# An antibody Fv against a YrhA family protein

The target was a YrhA family protein from Gammaproteobacteria, possibly a single domain of it. Its site combined a largely hydrophobic helical patch with neighbouring strands and loops rich in charged side chains. All structures and outcomes described here were predicted by computation, and none was measured.

Target sequence: MINDLIGKIRVTANRWGEVLEPEASKVELQGFTEKFKTKFGLEVPIQYEIFLKLVNGLEFNGLIIYGTKNSDNDPDASMLDIFEMNKIFNDSLMFNRLNVIAIGEDSSGLITYDKDTKKFQYRDRIGLDRVEQFSSFDEMLSVEIEKVI

Starting antibody: VH: DVQLQESGPSLVKPSQTLSLTCSVTGDSITSGFWSWIRKFPGNRLEYMGYVTKDGITYYNPSLKSRISITRDTSKNQYYLDLNSVTTEDTATYYCANQSYYYWGQGTLVTVSA VL: DIVLTQSPATLSVTPGNSVSLSCRASQSRSTVMHWYQQKSHESPRLLIKYTDERASGIPSRFRGRGRGTRFRLSINSVETEDFGMYFCQQVFLDYLTFGGGTKLEIK

This is the structural model for those sequences.
């Protein structure tokens, strides 16, 4: 399922002259898994790890899913990794009190992973109210990609 | 329709506390968050802070030692207190809702001896 | 702290011409931008939310765009009612910062 979704995006991006991020290497994933557990106290969601093995972070038509490392594909709008983005978001009292991990974003909202329930959520950007909840990364990714293709 | 109305004194002496009320109709302040913004002479806008539906506050760091935002949910009102004012606090003060679609008409507060 | 720099400070234009107003953020921090119009003796009016979405009732001649640190408000075929102050507002979760404003005036 994730393969098919990324495949559709890759075909569309290639038609417009854009190239998606390469997959994360085995070495990157091993380091990422250790850092993720250290920083967040949780295991990497399995389907998110599978996603990273296909594309190490995604930016497509305003949808962003964070990767294991910063990307400089666009020097005017660098994509930061999941750790840097969560450091930035945790400066916000509104975000900090929610006990979540930011996984991605678009112009209207944030995509979060709830540390307590292990569910994925789409939240309004201004108030962080939960708009939608998903039981898996793949379910979340399918819904969010459909908004932008 | 949501309406916001600022009220309070138009003149405050230096070193006193500036106190304003925002009265809200057409929506409940127990929903979303509710903001104070001010406009200085020379047309500069400054975001001052907000109070959430749960009573949690955010204050602009430049004001944090002097500002307090409180609410009374039974009156559907929220309040601004700014301590130790100086002439640099002379501004038009606005209240606004979470979406920023609805603003009060503004109230000019002059700080002078 | 993030600083928003709006340019130009004043923009003189003949009605019917098109203009572009600039807002630059000092850092890129998952920034989206709101834009406001304020005429003399009025409260700010929300024009553009979330960088490129027109607020309800805003004419299509107003367009927002940008990402990262660079944001613009375009007004195609300026009308006499469009003269006034324009402000950008950075929206970074609950940190909200305004730019210094651009005055749009008749040439």
């Amino acid at each position: 399922m994730i393969n098919d979704l990324i495949g559709k995006i890759r075909v569309t991006a290639n038609r417009w002259g854009e190239v998606l991020e390469p997959e994360a290497s085995k070495v990157e994933l091993q380091g990422f898994t250790e850092k993720f557990k250290t920083k967040f106290g949780l295991e990497v969601p399995i389907q998110y790890e599978i996603f990273l093995k296909l594309v190490n972070g995604l930016e497509f038509n305003g949808l962003i899913i964070y990767g294991t490392k910063n990307s400089d594909n666009d020097p005017d709008a660098s994509m930061l990794d999941i750790f840097e983005m969560n450091k930035i978001f945790n400066d916000s009292l509104m975000f900090n009190r929610l006990n979540v991990i930011a996984i991605g974003e678009d112009s209207s909202g944030l995509i979060t992973y709830d540390k307590d329930t292990k569910k994925f959520q789409y939240r309004d950007r201004i108030g962080l109210d939960r708009v939608e909840q998903f039981s898996s990364f793949d379910e979340m990714l399918s819904v969010e990609i459909e908004k932008v293709i | 329709d949501v309406q916001l109305q600022e009220s309070g004194p138009s003149l405050v002496k230096p070193s006193q506390t500036l106190s304003l009320t925002c009265s809200v109709t057409g929506d409940s302040i127990t929903s979303g968050f509710w903001s104070w913004i001010r406009k200085f002479p020379g047309n500069r806008l400054e975001y001052m802070g907000y109070v959430t539906k749960d009573g949690i506050t955010y204050y602009n760091p430049s004001l944090k030692s002097r500002i307090s935002i409180t609410r009374d949910t039974s009156k559907n009102q929220y309040y601004l207190d700014l301590n130790s004012v100086t002439t640099e606090d002379t501004a038009t003060y606005y209240c606004a809702n979470q979406s920023y679609y609805y603003w009060g008409q503004g109230t000019l507060v002059t700080v002078s001896a | 702290d993030i600083v928003l720099t709006q340019s130009p400070a004043t923009l003189s234009v003949t009605p019917g011409n098109s203009v572009s107003l600039s807002c630059r953020a000092s850092q890129s921090r998952s920034t989206v931008m709101h834009w406001y119009q304020q005429k003399s003796h009025e409260s700010p009016r929300l024009l553009i939310k979330y960088t490129d979405e027109r607020a309800s009732g805003i004419p299509s001649r107003f367009r927002g765009r940008g990402r990262g640190t660079r944001f613009r408000l375009s007004i195609n075929s300026v009308e006499t009612e469009d003269f006034g102050m324009y402000f950008c507002q950075q929206v970074f979760l609950d940190y909200l910062t305004f730019g210094g404003g651009t005055k749009l005036e008749i040439k």

Numbering runs sequentially along each chain, without an antibody numbering scheme. Antibody residues are labelled heavy-chain or light-chain, and unlabelled residues belong to the target. Each design was compared with the parent sequence, the best found up to that point.

## The heavy-chain contacts at Met94 and Arg97

The first design combined heavy-chain Phe33Leu and Ile56Tyr. The phenylalanine had rested against target Met94, Ile126 and Gly127, and the isoleucine against Arg97. The result was a predicted gain in binding, and this design became the parent sequence. The leucine only grazed Met94 and Ile126, while the tyrosine kept the Arg97 contact. An aromatic ring can suit arginine's flat, charged group, but the two replacements were not tested separately.

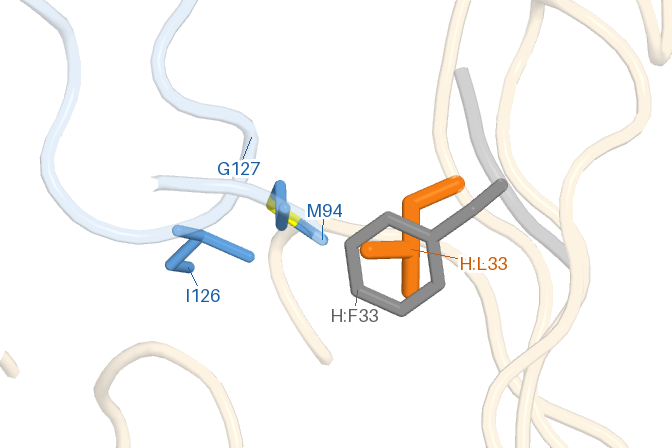
Heavy-chain Phe33Leu beside target Met94, Ile126 and Gly127, with the old side chain in gray, the new one in orange and target residues in blue. Only one of the repeated predictions is pictured each time, with dashes for its possible hydrogen bonds; a bond that most other predictions lack is treated as absent in the text.

## The light-chain loops along the helical patch

Heavy-chain Leu33Ile was next joined by light-chain Arg29Asn, Phe92Tyr and Tyr95Val. The leucine had lain near Met94 and Ile126, the arginine against Ile88, the phenylalanine against Phe89, and the tyrosine at the edge of Ile88 and Asp91. A large predicted loss followed, with no reliable placement of the antibody. Added polar groups may have suited the hydrophobic patch poorly.

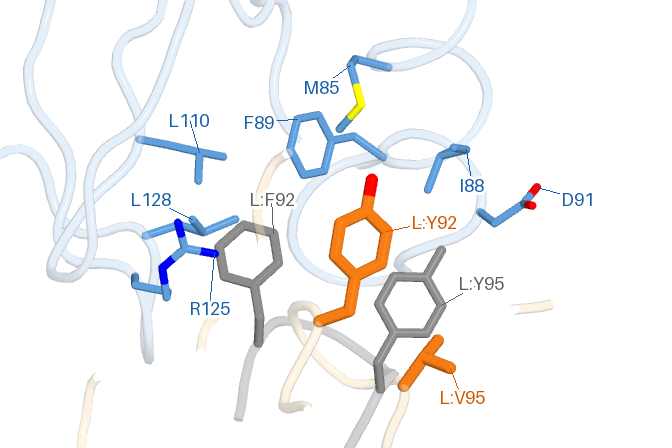
Light-chain Phe92Tyr and Tyr95Val with target residues including Ile88, Phe89 and Asp91.

Another design carried light-chain Ser28Ala, Arg29Asn, Tyr50His and Leu93Val. The serine had brushed Ser78 and Leu80, and the arginine had met Ile88. The tyrosine had covered Ser107, Ser108, Arg125 and Ile126, and the leucine Phe89, Ser92, Phe95 and Leu128. The set was predicted to impair binding, and the new contacts were uncertain. Shrinking two broadly engaged side chains may have left gaps.

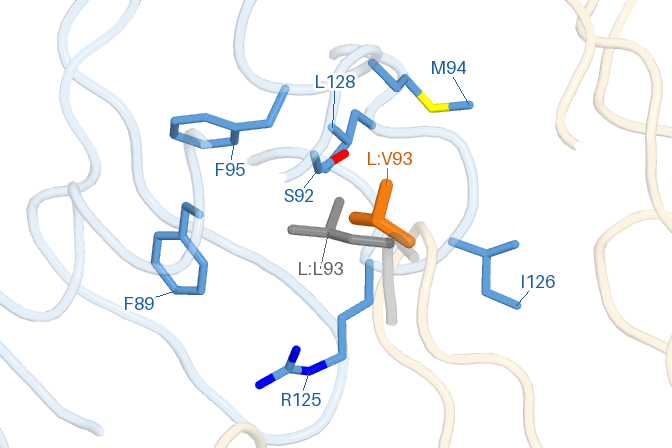
Light-chain Leu93Val with target residues including Phe89, Ser92, Phe95 and Leu128.

## Ile126 and its acidic neighbours

Heavy-chain Gln98Tyr was tried with light-chain Arg29Tyr and Val91Glu. The glutamine had hydrogen-bonded to Asp124 and, like the valine, touched Ile126, while the arginine had contacted Ile88. This produced a large predicted loss and no dependable complex. One possible cause was the glutamate, whose negative charge would sit poorly against a hydrophobic residue in an already acidic loop.

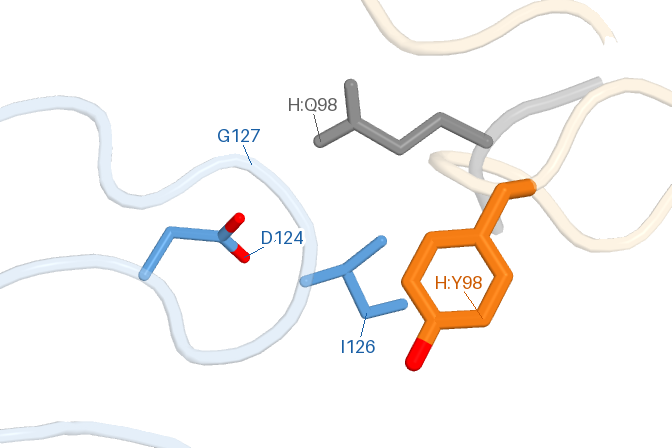
Heavy-chain Gln98Tyr, laid onto the earlier design's pose, near target Asp124, Ile126 and Gly127.

The same three positions were changed again through heavy-chain Gln98Lys and light-chain Arg29Ile and Val91Ile, along with light-chain Leu96Tyr, where the leucine had made no steady contact. These replacements were predicted to improve binding, and all four entered the parent sequence.

The lysine kept the Ile126 contact and exchanged the Asp124 hydrogen bond for a salt bridge to Asp129. Light-chain Ile29 reached Leu80 and Met85 as well as Ile88. Light-chain Ile91 skimmed Ile126, and light-chain Tyr96 skimmed Met94, Ile126 and Gly127. The unchanged heavy-chain Tyr58 gained contacts with Leu93 and Met94 and a hydrogen bond to Arg97. Better matching of both charge and hydrophobic surface probably contributed, though no replacement could be credited alone.

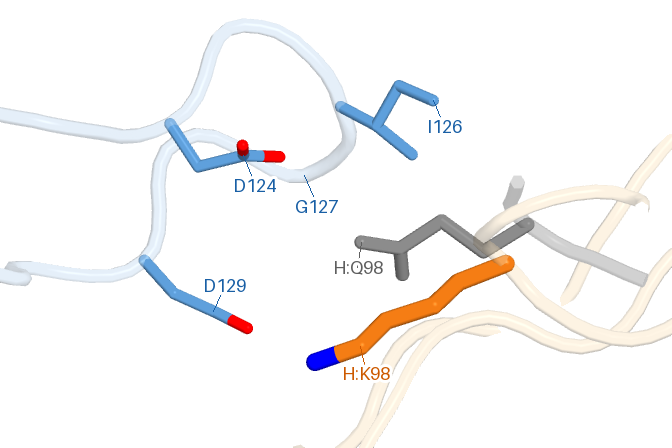
Heavy-chain Gln98Lys with target Asp124, Ile126, Gly127 and Asp129.

Light-chain Ser28Asp and Ile91Phe replaced residues that had lightly touched Asp76 and Ser78, and Ile126, respectively. The predicted loss was large, and the antibody could not be positioned with confidence. The aspartate may have been repelled by Asp76, or the ring may have crowded Ile126.

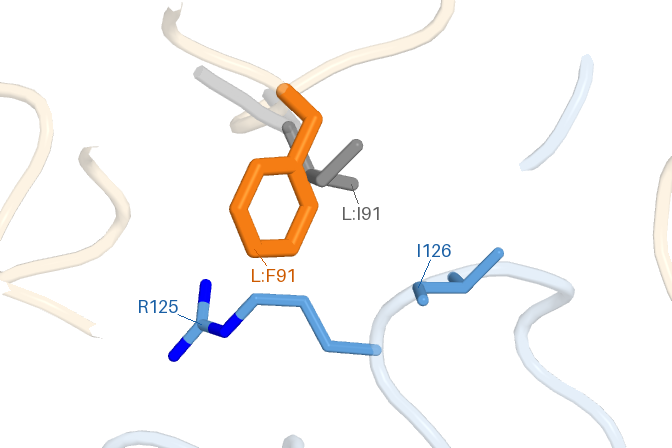
Light-chain Ile91Phe beside target Arg125 and Ile126.

## The surface around Phe89, Ser92 and Met94

Heavy-chain Leu33Phe, Tyr50Trp and Tyr58Ser came with light-chain Phe92Val. The leucine had grazed Ile126 and Gly127, and both tyrosines had met Met94. Heavy-chain Tyr58 had also touched Leu93 and hydrogen-bonded to Arg97 and the Met94 backbone, while the phenylalanine had covered Ile88 and Phe89. Together they were predicted to impair binding severely, leaving the complex unresolved. Enlarging two side chains while shrinking two others may have spoiled the fit.

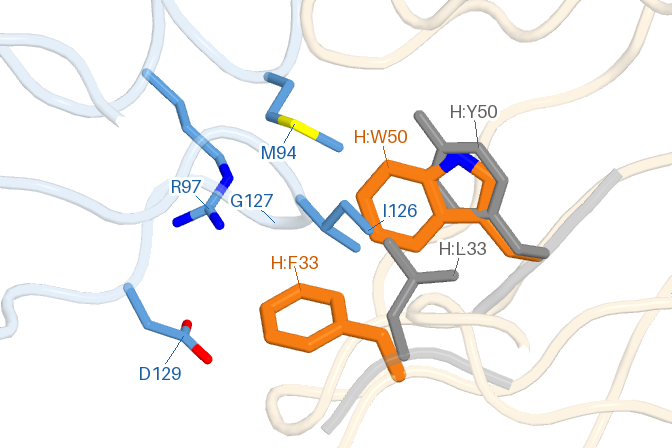
Heavy-chain Leu33Phe and Tyr50Trp, laid onto the earlier design's pose, with target residues including Met94, Ile126 and Gly127.

The next design introduced light-chain Ser30Gly, Val32Ala, Asp52Ser and Asp94Glu. The serine had touched Phe89 and hydrogen-bonded to Glu105 and Arg125, and the valine had met Ser107 and Arg125. Light-chain Asp52 had no steady partner, whereas light-chain Asp94 had hydrogen-bonded to Ser92 and the backbone of Leu93 and Met94. Again there was a large predicted loss without a trustworthy structure. Glycine lacks serine's hydroxyl and glutamate reaches farther than aspartate, so both hydrogen-bond networks may have suffered.

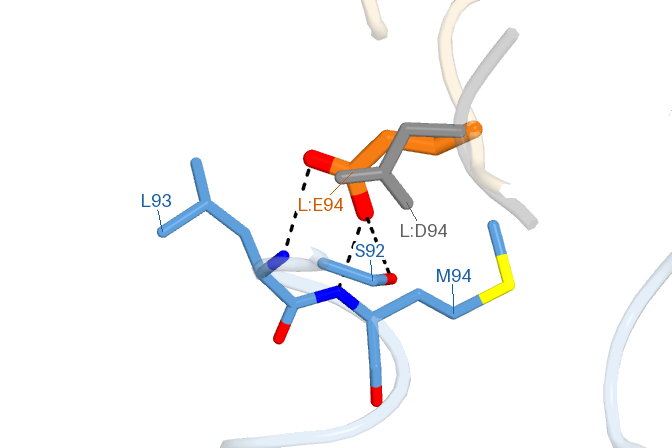
Light-chain Asp94Glu beside target Ser92, Leu93 and Met94.

Heavy-chain Tyr50Arg and Asp54Thr were combined with light-chain Tyr50Arg and Leu93Ile. The heavy-chain tyrosine had contacted Met94, and the aspartate nothing consistently. The light-chain tyrosine had covered Ser107, Ser108 and Arg125 and hydrogen-bonded to Asp124, while the leucine had met Phe89 and Ser92. The combination was predicted to impair binding greatly, and no clear binding geometry emerged. Trading two rings for arginines plausibly cost packing and brought positive charge close to Arg125.

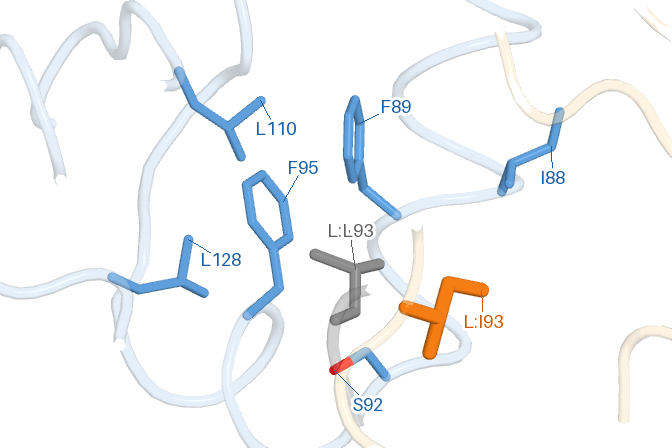
Light-chain Leu93Ile with target residues including Phe89, Ser92 and Phe95.

## The third loops and their surroundings

Light-chain Tyr96Gly, made alone, removed a side chain that had only skimmed Met94, Ile126 and Gly127. It brought a large predicted loss and an uncertain complex. Such light contacts did not explain the effect, although glycine may have loosened the loop.

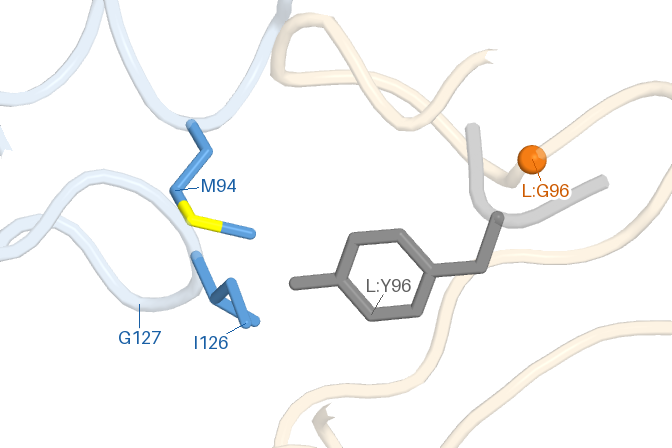
Light-chain Tyr96Gly near target Met94, Ile126 and Gly127.

Light-chain Tyr96Phe removed only the hydroxyl of the same tyrosine. This too was predicted to impair binding severely, with no credible placement. The tyrosine had shown no hydrogen bond to the target, so the contacts left this sensitivity unexplained.

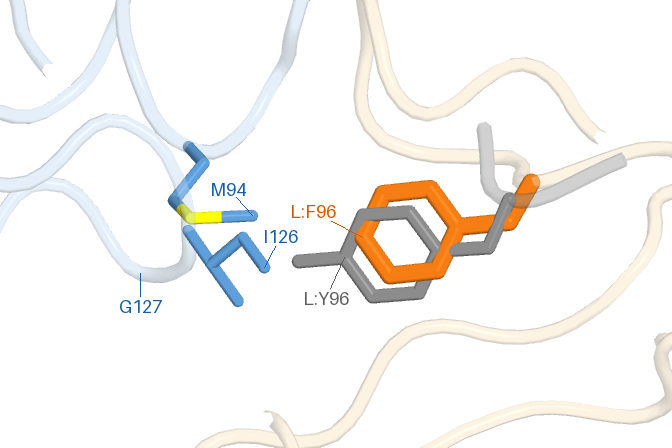
Light-chain Tyr96Phe near target Met94, Ile126 and Gly127.

Heavy-chain Tyr101Asp changed a residue with no steady target contact. It gave a predicted gain and was carried forward. The aspartate made no steady contact either, but light-chain Ser30 gained a backbone hydrogen bond to Arg125, and light-chain Arg70 lost its salt bridge to Asp76. The effect was presumably indirect, perhaps through the shape of CDR-H3.

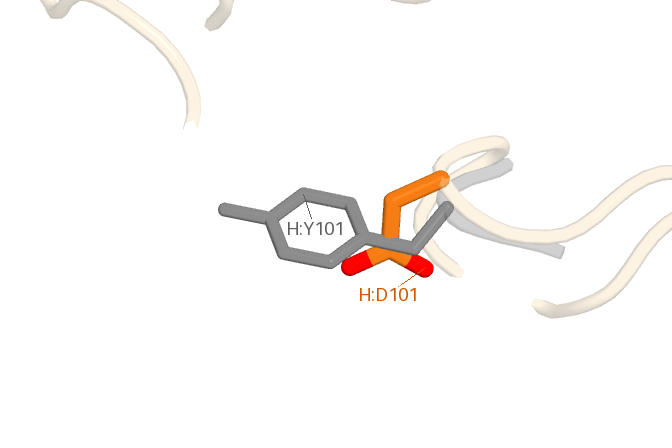
Heavy-chain Tyr101Asp, with no target residue close enough to be drawn.

Heavy-chain Tyr56Ala, Tyr58Trp and Tyr100Phe then replaced three tyrosines. The first had lain against Arg97, the second had touched Leu93 and Met94 and hydrogen-bonded to Arg97, and the third had no steady contact. The trio was predicted to improve binding and formed the new parent sequence.

The alanine only brushed Arg97 and the tryptophan had no steady partner, but the phenylalanine now met Ile126, as did light-chain Ile91 and Tyr96. Light-chain Ile29 lost Ile88, and light-chain Tyr50 and Asp94 lost hydrogen bonds to Asp124 and the Met94 backbone, respectively. Closer enclosure of Ile126 may have outweighed these losses.

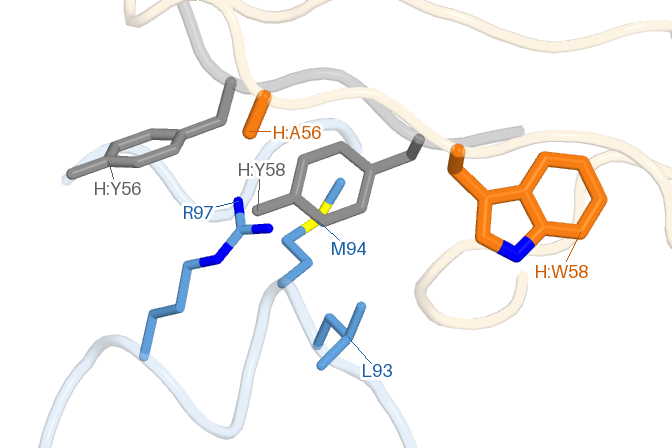
Heavy-chain Tyr58Trp and Tyr56Ala with target Leu93, Met94 and Arg97.

Light-chain Ser30Lys, Tyr50Val, Phe92Trp and Tyr96Lys followed. The serine had touched Phe89 and hydrogen-bonded to Glu105 and Arg125, and the first tyrosine had covered Ser107, Ser108 and Arg125. The phenylalanine had grazed Ile88 and Phe89, and the second tyrosine had rested on Ile126. The outcome was a large predicted loss.

The tryptophan sat more firmly on Ile88 and Phe89, and new contacts formed at Leu93 and Met94. However, light-chain Lys30 lacked the serine's hydrogen bonds, the valine merely brushed Ser107, and light-chain Lys96 only skimmed Met94 and Ile126. Heavy-chain Phe100 also lost Ile126, and light-chain Ile91 lost Arg125. The extra contact along the helical patch apparently could not compensate.

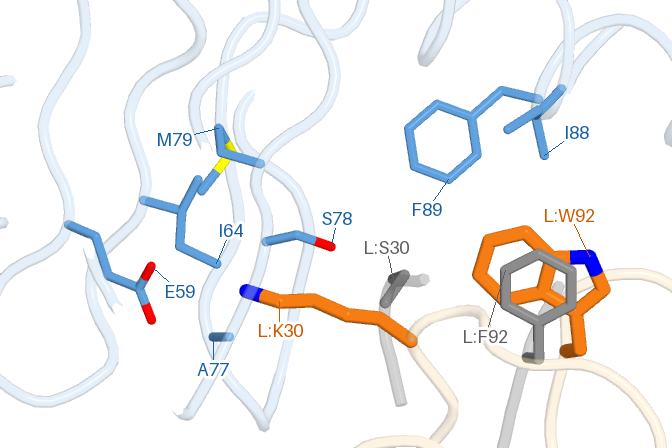
Light-chain Ser30Lys and Phe92Trp with target residues including Ser78, Met79, Ile88 and Phe89.

Heavy-chain Ala56Tyr was paired with light-chain Thr31Val and Tyr96Phe. The alanine had brushed Arg97, the threonine had no steady contact, and the tyrosine had met Ile126. Predicted binding was essentially unchanged, so the parent sequence stayed. The new tyrosine lay against Arg97, the valine made no steady contact, and the phenylalanine kept Ile126. Since light-chain Tyr96Phe alone had caused a large predicted loss earlier, its effect seemed to depend on the surrounding sequence.

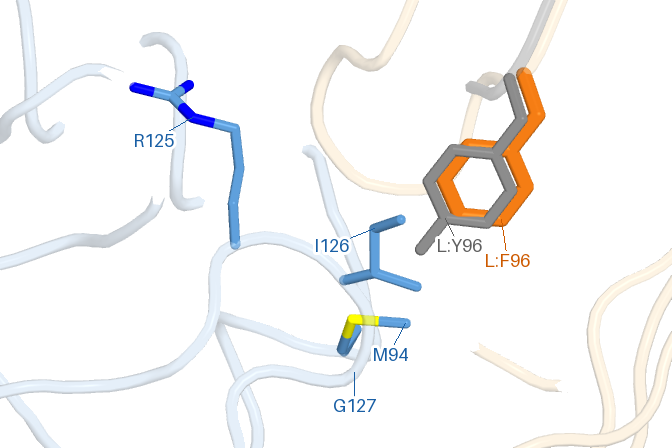
Light-chain Tyr96Phe with target Met94, Arg125, Ile126 and Gly127.

## The complete interface

The best design carried heavy-chain Phe33Leu, Ile56Ala, Tyr58Trp, Gln98Lys, Tyr100Phe and Tyr101Asp, with light-chain Arg29Ile, Val91Ile and Leu96Tyr. It showed a large predicted gain over the starting antibody, with a confidently modelled interface.

Final sequence: VH: DVQLQESGPSLVKPSQTLSLTCSVTGDSITSGLWSWIRKFPGNRLEYMGYVTKDGATWYNPSLKSRISITRDTSKNQYYLDLNSVTTEDTATYYCANKSFDYWGQGTLVTVSA VL: DIVLTQSPATLSVTPGNSVSLSCRASQSISTVMHWYQQKSHESPRLLIKYTDERASGIPSRFRGRGRGTRFRLSINSVETEDFGMYFCQQIFLDYYTFGGGTKLEIK

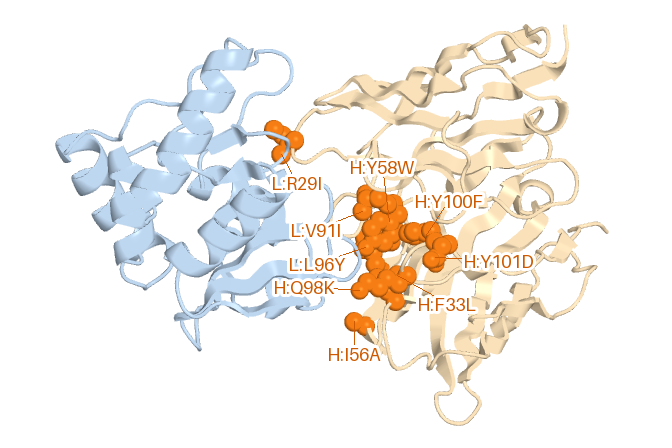
The final complex, with the target in pale blue, the antibody in pale orange and side chains that differ from the start as orange spheres.

The predictions favored enclosing target Ile126 with hydrophobic side chains, here heavy-chain Phe100 and light-chain Ile91 and Tyr96, while heavy-chain Lys98 paired with Asp124 and Asp129. Heavy-chain Lys53 added a salt bridge to Asp129, and light-chain Arg67 bridged to Glu59 and Asp74.

The favored designs also set aliphatic light-chain Ile29 against Leu80 and Met85, light-chain Leu93 against Phe89, and aromatic heavy-chain Tyr50 against Met94. Light-chain Val32 and Tyr50 covered Ser107 and Arg125. Short polar side chains supplied hydrogen bonds, from light-chain Ser30 to Glu105 and Arg125 and from light-chain Asp94 to Ser92. Close packing against Arg97 appeared dispensable.

The predictions disfavored designs that put charged light-chain residues at positions 91 or 96, enlarged light-chain position 91 to a ring, or replaced light-chain Ser30 or Tyr50, although these changes all came in combinations. The only replacements isolated as predicted losses were at light-chain position 96, where tyrosine remained the safest choice.